Designing a minibinder for 5-formyltetrahydrofolate cyclo-ligase

The target, 5-formyltetrahydrofolate cyclo-ligase from Acidipropionibacterium: MRHGLDAVAAAGAGVVSLYLSRGEEPGTLDLAAELEKRGIDVLAPMLTDGRGHGVHEITWGHYHHDDLRDGLWGIPEPSGPALPASALASADLVICSALWVDRDGFRVGVGGGWYDRALPHRRPGAPVWAIVDSCEIVDAVPHDPWDIGVDAALTPAGLVRLGPATRPE

The starting binder, 75 residues long: MLIFLVYPDGKVEVLDSSSGKSSIEDYSSEEEAKEAAEKYIEEVRSGKGEDVSQVSPNIWFIRDPDKDVVIKFKR

Predicted structure:
């Protein structure tokens, strides 16, 4: 995930919202740990109420690598106090999860709608990225008029900018 | 939505976004997990009126009036 760390560093972000991936596969836990090590504040989703019950809207916690708990589907989440959904406005960069994205930046998530409800809280102008493989950037994703597209896909080969202005002809 | 994540070691993780529950089904190889997924896709395709599409080389989407299904082969 060296491209991920390099891309975040190039963005100059002091606060990064970053979802946490579970398991031993390459994922976001290494990225979160490296960002923390560099003094970057990482806001990670809290998808449960701390008692195993899912929440309707993402709340946020400060990421600390030694202070995590099991969350929804065993996904790690911060143990610390939950910040409101509006705390996303403090993020200079938002990195959200996706199953796949299109060239315009629209994404398919896991169906809970959490990022669709969370992204309106972000600060205007803060970029949004999704982490996907290159083959998971597709021609079109069905979307509603109010859906928020991501600005780039972070892939194993690097950052790929998305949006109508970046579509190949 | 139901999400089937098919891993190279033959594990299939099943995530249910509406319930928040998950389960794991173990196959002896990725090939056996793929065969099970393909059998399921064929059964859905031969059923009444449901749409199956291959979104990318590693992703299948099945539209269902009750609950959509995604099958994603992890690399």
């Amino acid at each position: 995930m060296r491209h991920g760390l390099d891309a975040v560093a190039a963005a100059g972000a002091g606060v990064v919202s970053l979802y946490l991936s579970r398991g031993e596969e390459p994922g976001t836990l290494d990225l979160a740990a490296e960002l923390e090590k560099r003094g970057i504040d990482v806001l990670a989703p809290m998808l449960t109420d701390g008692r195993g019950h899912g929440v309707h809207e993402i709340t946020w916690g400060h990421y600390h690598h030694d202070d995590l708990r099991d969350g929804l589907w065993g996904i790690p989440e911060p143990s610390g106090p939950a910040l409101p959904a509006s705390a996303l406005a403090s993020a200079d960069l938002v990195i959200c999860s996706a199953l796949w994205v299109d060239r315009d930046g629209f994404r398919v998530g896991v169906g809970g709608g959490w990022y669709d409800r969370a992204l309106p809280h972000r600060r205007p102008g803060a970029p949004v990225w999704a982490i996907v493989d290159s083959c998971e950037i597709v021609d079109a994703v069905p979307h509603d008029p109010w859906d928020i597209g991501v600005d780039a896909a972070l892939t194993p080969a690097g950052l790929v900018r998305l949006g109508p202005a970046t579509r190949p002809e | 939505m139901l999400i089937f994540l098919v891993y190279p070691d033959g594990k299939v993780e099943v995530l249910d976004s509406s319930s928040g529950k998950s389960s794991i089904e173990d196959y002896s190889s990725e090939e056996e997990a793929k065969e099970a997924a393909e059998k399921y896709i064929e059964e859905v395709r031969s059923g009444k009126g449901e749409d199956v599409s291959q979104v990318s080389p590693n992703i299948w989407f099945i539209r269902d009036p009750d609950k959509d299904v995604v099958i994603k082969f992890k690399r």

The site is mostly loops and strands. It offers the target's hydrophobic Leu72, Trp73, Leu99, Trp100, Val110 and Trp114, along with charged Arg22, Glu24, Glu25 and Glu136. All structures and binding effects here are computed, not measured. Each mutant is built from and compared with the current lead, initially the starting binder.

The binder's Asp16 grazes target Trp73. Would you expect valine in its place to help? No, it is predicted to hinder engagement, and the starting binder stays. The mutant has no reliable docking position, which so faint a contact does not explain.

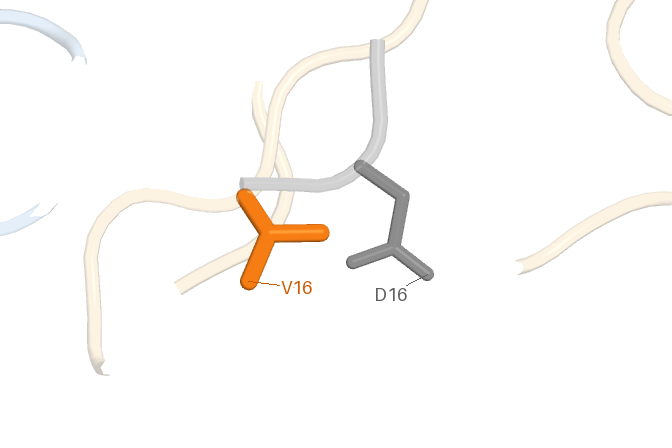
Valine in place of Asp16, with the old side chain gray and the new one orange; target residues, blue in these close-ups, are too distant to appear. Here and below, any dashes link polar atoms that lie close in one sampled model; only those that persist from model to model count as bonds in the text.

The binder's Asp9, Ser18 and Lys74 make no lasting target contact. Tighter or looser binding with serine, glutamate and isoleucine in their respective places? Tighter, by prediction, and this becomes the current lead. Ser9 hydrogen-bonds to target Glu24, while Glu18 and Ile74 make no firm contact and binder Lys21 loses its backbone bond to target Trp73. A hydroxyl plausibly suits an acidic neighbor better than aspartate does, though the three substitutions share the credit.

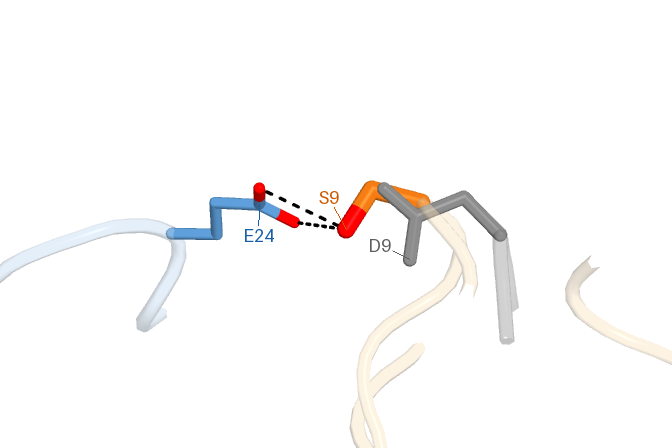
Serine in place of Asp9, with target Glu24.

The binder's Lys72 hydrogen-bonds to the target's Leu99 backbone and forms a salt bridge with its Glu136. How does arginine fare in its place? Modelled binding is impaired, so lysine stays. The salt bridge survives, but the backbone bond disappears and several contacts shift elsewhere. Lysine's compact tip may serve both partners better than arginine's broad one.

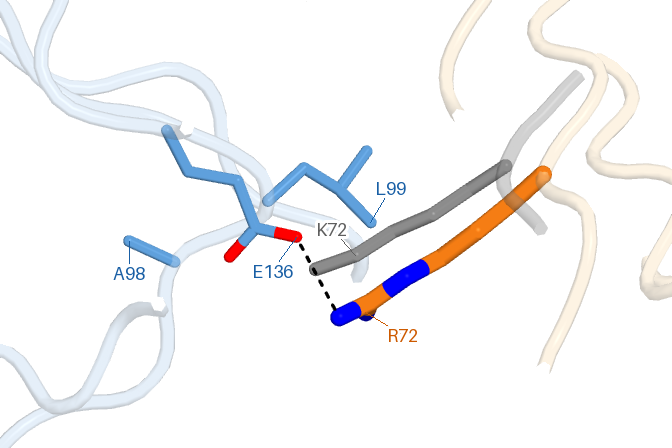
Arginine in place of Lys72, with target Ala98, Leu99 and Glu136.

Should tyrosine in place of binder Ser56, which brushes target Cys135 and Glu136, aid engagement? No, it is expected to hinder it severely. No dependable complex emerges, perhaps because the ring has too little room.

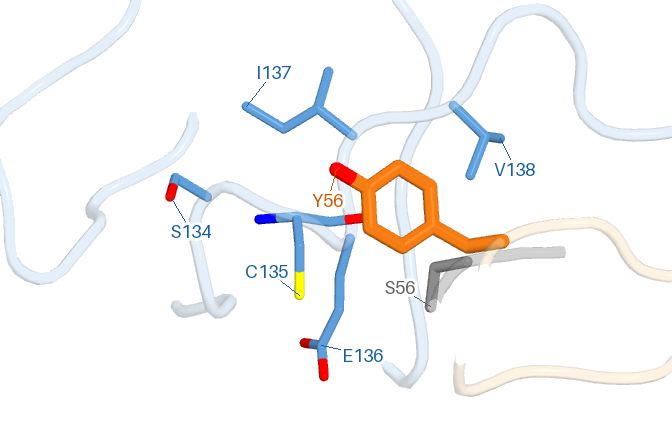
Tyrosine in place of Ser56, with target Cys135, Glu136 and Val138.

The binder's Gly20 makes a backbone hydrogen bond to target Trp73. Tighter or looser with methionine in its place? Tighter in the model, making this the current lead. Met20 keeps that bond and nestles against target Gly54, His56, Leu72 and Trp114. Its flexible, nonpolar side chain seems to fill space that glycine leaves empty. Binder Ser17 also gains a bond to the target's Val110 backbone.

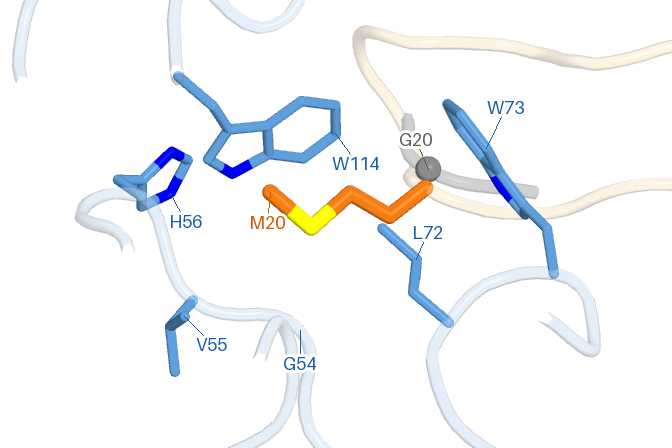
Methionine in place of Gly20, with target Gly54, His56, Leu72, Trp73 and Trp114.

Besides that bond, binder Ser17 touches target Gly111; Met20 sits in its pocket, and Ser53 has no steady partner. What comes of glycine in place of Ser17, leucine in place of Met20 and threonine in place of Ser53? Predicted binding is impaired, and the lead stands. Leu20 occupies the same pocket, Gly17 only skims the target, and Thr53 stays uninvolved. The binder's Asn58 and Lys72 lose hydrogen bonds to target Glu136 and Leu99 respectively, but this mutant cannot show which substitution is responsible.

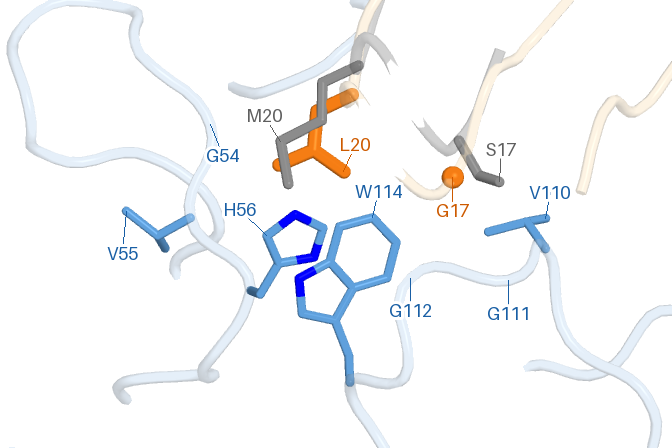
Leucine in place of Met20 and glycine in place of Ser17, with target His56, Val110, Gly111 and Trp114.

The binder's Glu13 pairs with target Arg22, Asp16 grazes target Trp73, and Lys72 holds target Leu99 and Glu136. Would tryptophan in place of Glu13, with serines in place of Asp16 and Lys72, help? No, engagement should suffer greatly, with no trustworthy pose computed. Removing both salt bridges is a plausible cause.

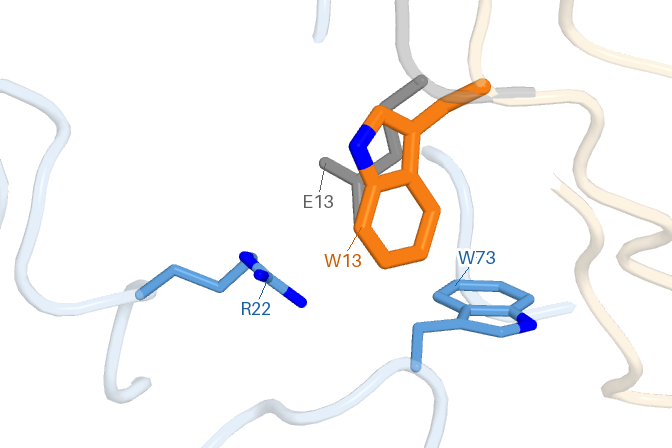
Tryptophan in place of Glu13, with target Arg22 and Trp73.

The binder's Glu13, Asn58 and Arg75 make polar links to target Arg22, Glu136 and Asp133 respectively. Tighter or looser with leucine, phenylalanine and glycine in their places? Much looser, the prediction says, and the docking is uncertain. None of these side chains can supply the charge or hydrogen bond it replaces, which may be why.

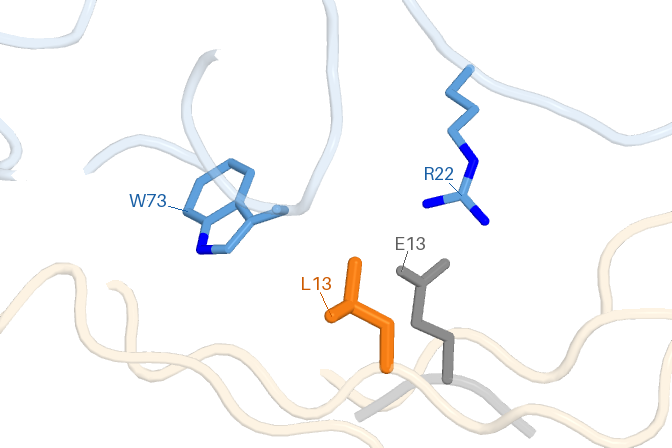
Leucine in place of Glu13, with target Arg22 and Trp73.

The binder's Leu15 rests on target Trp73, Ser17 bonds to target Val110, and Val70 lies against target Leu99 and Trp100. How do glutamine, asparagine and alanine fare in their respective places? Computed binding is badly impaired. Gln15 still meets Trp73, but Asn17 trades the bond for contact with target Gly112, and Ala70 reaches only Trp100. Binder Met1 and Met20 lose packing too, suggesting a broadly loosened fit.

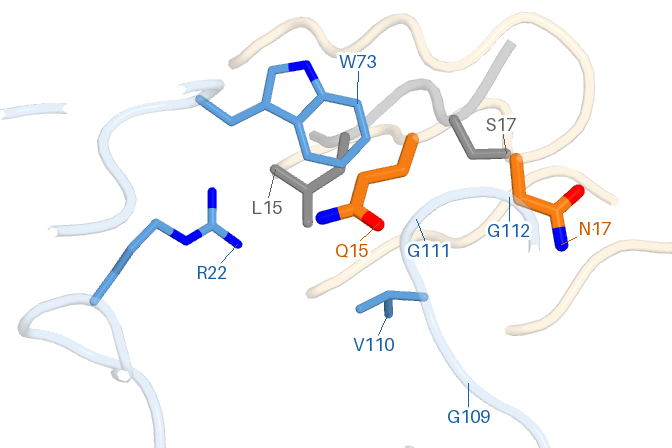
Asparagine in place of Ser17 and glutamine in place of Leu15, with target Trp73, Val110 and Gly112.

Would you expect tryptophan alone in place of binder Leu15, against target Trp73, to help? No, it is predicted to hinder engagement sharply. Trp15 touches both Trp73 and target Arg22, yet binder Met1 and Ser17 lose hold of target Val110. The larger ring probably props the surfaces apart.

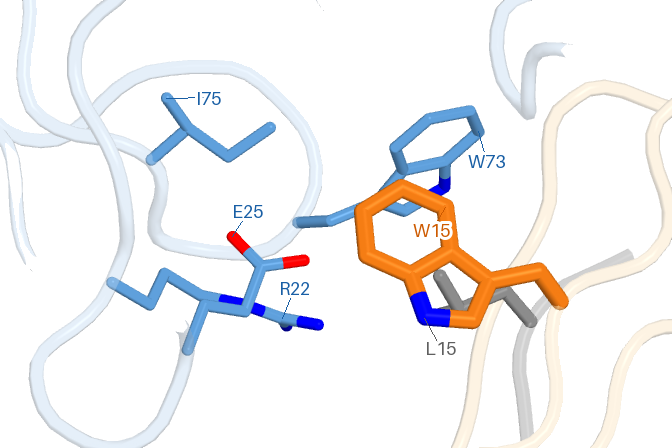
Tryptophan in place of Leu15, with target Arg22, Glu25 and Trp73.

Tighter or looser with alanine in place of binder Met20, which fills the pocket by target Leu72 and Trp114? Looser in the model, so methionine stays. Ala20 keeps the backbone bond to target Trp73 but loses the pocket contacts, suggesting that side-chain reach is what methionine contributes.

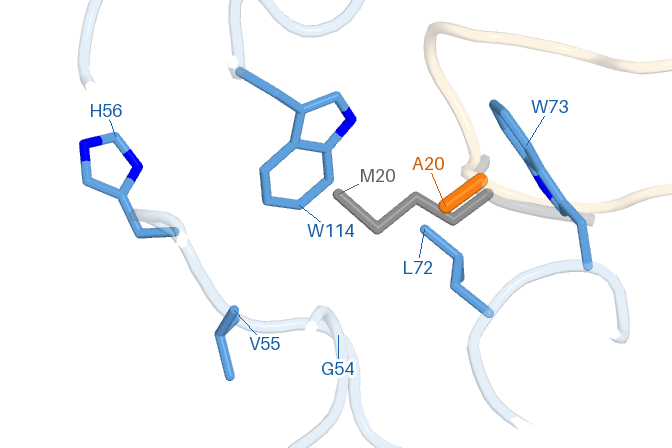
Alanine in place of Met20, with target His56, Leu72, Trp73 and Trp114.

What is the outcome of glycine alone in place of binder Ser17, the partner of target Val110 and Gly111? Predicted binding improves, giving a new current lead. Gly17 bonds backbone to backbone with Val110, binder Glu18 gains a backbone bond to target His56, and Met20 adds target Val55. Dropping the side chain may let the loop settle closer. The earlier setback with Gly17 therefore probably involves Leu20, Thr53 or the combination.

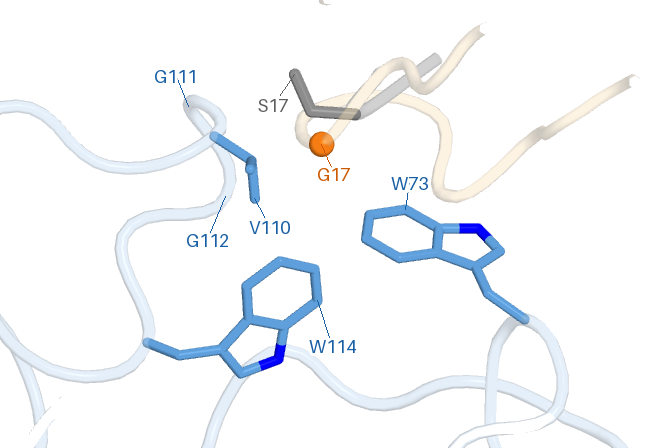
Glycine in place of Ser17, with target Val110, Gly111 and Gly112.

The binder's Met1 leans on target Val110, Lys21 brushes target Trp73, and Arg75 pairs with target Asp133. Should phenylalanines in place of Met1 and Arg75, with leucine in place of Lys21, help? No, they are expected to do great harm, and no convincing pose remains. Crowding at Val110 or the missing salt bridge could contribute.

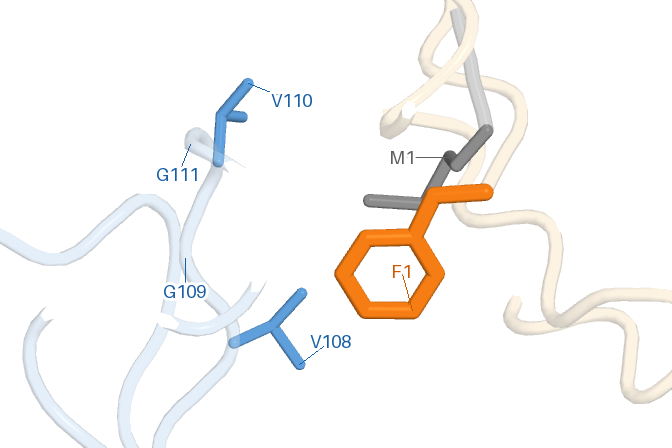
Phenylalanine in place of Met1, with target Val108, Gly109, Val110 and Gly111.

The binder's Glu13 pairs with target Arg22, Leu15 rests on target Trp73, and Pro57 on target Cys135. Tighter or looser with isoleucine, alanine and arginine in their respective places? Far looser, as computed. Arg57 still meets Cys135, but Ile13 touches Arg22 without a complementary charge, and Ala15 appears too short for Trp73. The backbone bonds of binder Gly17 and Glu18 vanish as well.

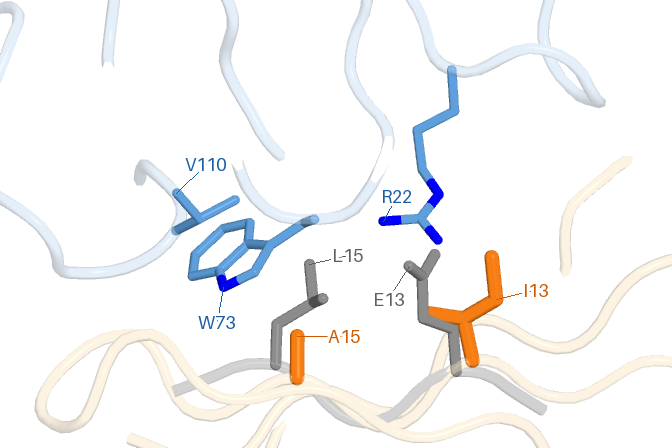
Alanine in place of Leu15 and isoleucine in place of Glu13, with target Arg22, Trp73 and Val110.

The binder's Leu15 and Val70 lie against target Trp73 and Trp100 respectively, while Ile74 grazes target Glu24. How do asparagine in place of Leu15, tryptophan in place of Val70 and leucine in place of Ile74 fare? Modelled binding is severely impaired, with no reliable placement. Polarity at 15 and bulk at 70 are both suspects.

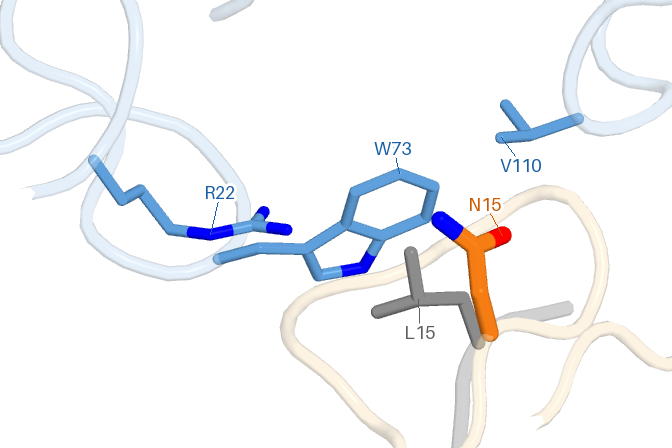
Asparagine in place of Leu15, laid onto the earlier design's pose, with target Arg22, Trp73 and Val110.

The binder's Ile3 touches target Leu99 and Val110, Tyr7 touches target Glu24 and Glu25, and Ser56 skims target Cys135 and Val138. Would valine, leucine and alanine in their respective places help? Yes, they are predicted to, and this becomes the current lead. Val3 keeps both partners, Leu7 keeps Glu24, and Ala56 remains in light contact. Smaller side chains may ease the fit, but the contacts neither explain the gain nor single out a substitution.

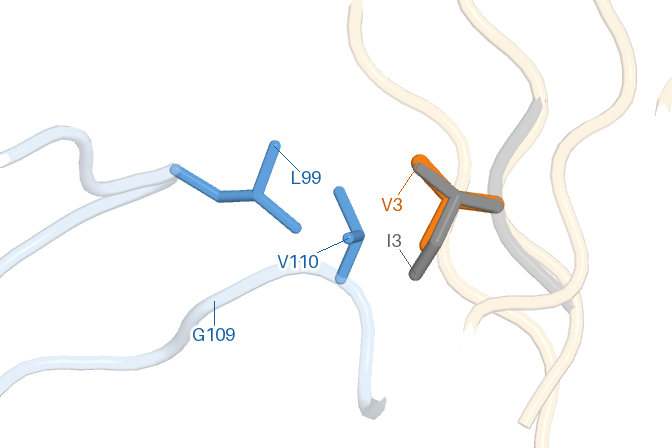
Valine in place of Ile3, with target Leu99, Gly109 and Val110.

That mutant is the best overall, with a confidently modelled interface and far better predicted binding than the start. It carries Val3, Leu7, Ser9, Gly17, Glu18, Met20, Ala56 and Ile74: MLVFLVLPSGKVEVLDGESMKSSIEDYSSEEEAKEAAEKYIEEVRSGKGEDVSQVAPNIWFIRDPDKDVVIKFIR

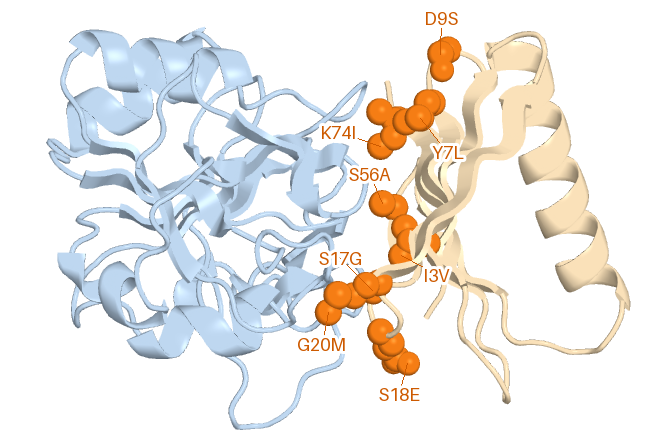
The final complex, target pale blue and binder pale orange, with side chains that differ from the start as orange spheres.

What does this target want from a binder? Most clearly, the predictions favor methionine at binder position 20 to fill the pocket by target Leu72 and Trp114, glycine at 17 against target Val110, leucine at 15 on target Trp73, and lysine at 72 between target Leu99 and Glu136. On evidence from combined substitutions only, they favor glutamate at 13 for target Arg22, serine at 9 for target Glu24, asparagine at 58 for target Glu136, and moderately sized nonpolar residues at 3 and 70 by target Leu99 and Trp100. They disfavor large rings at 15 and 56, valine at 16, and combinations that strip away salt bridges.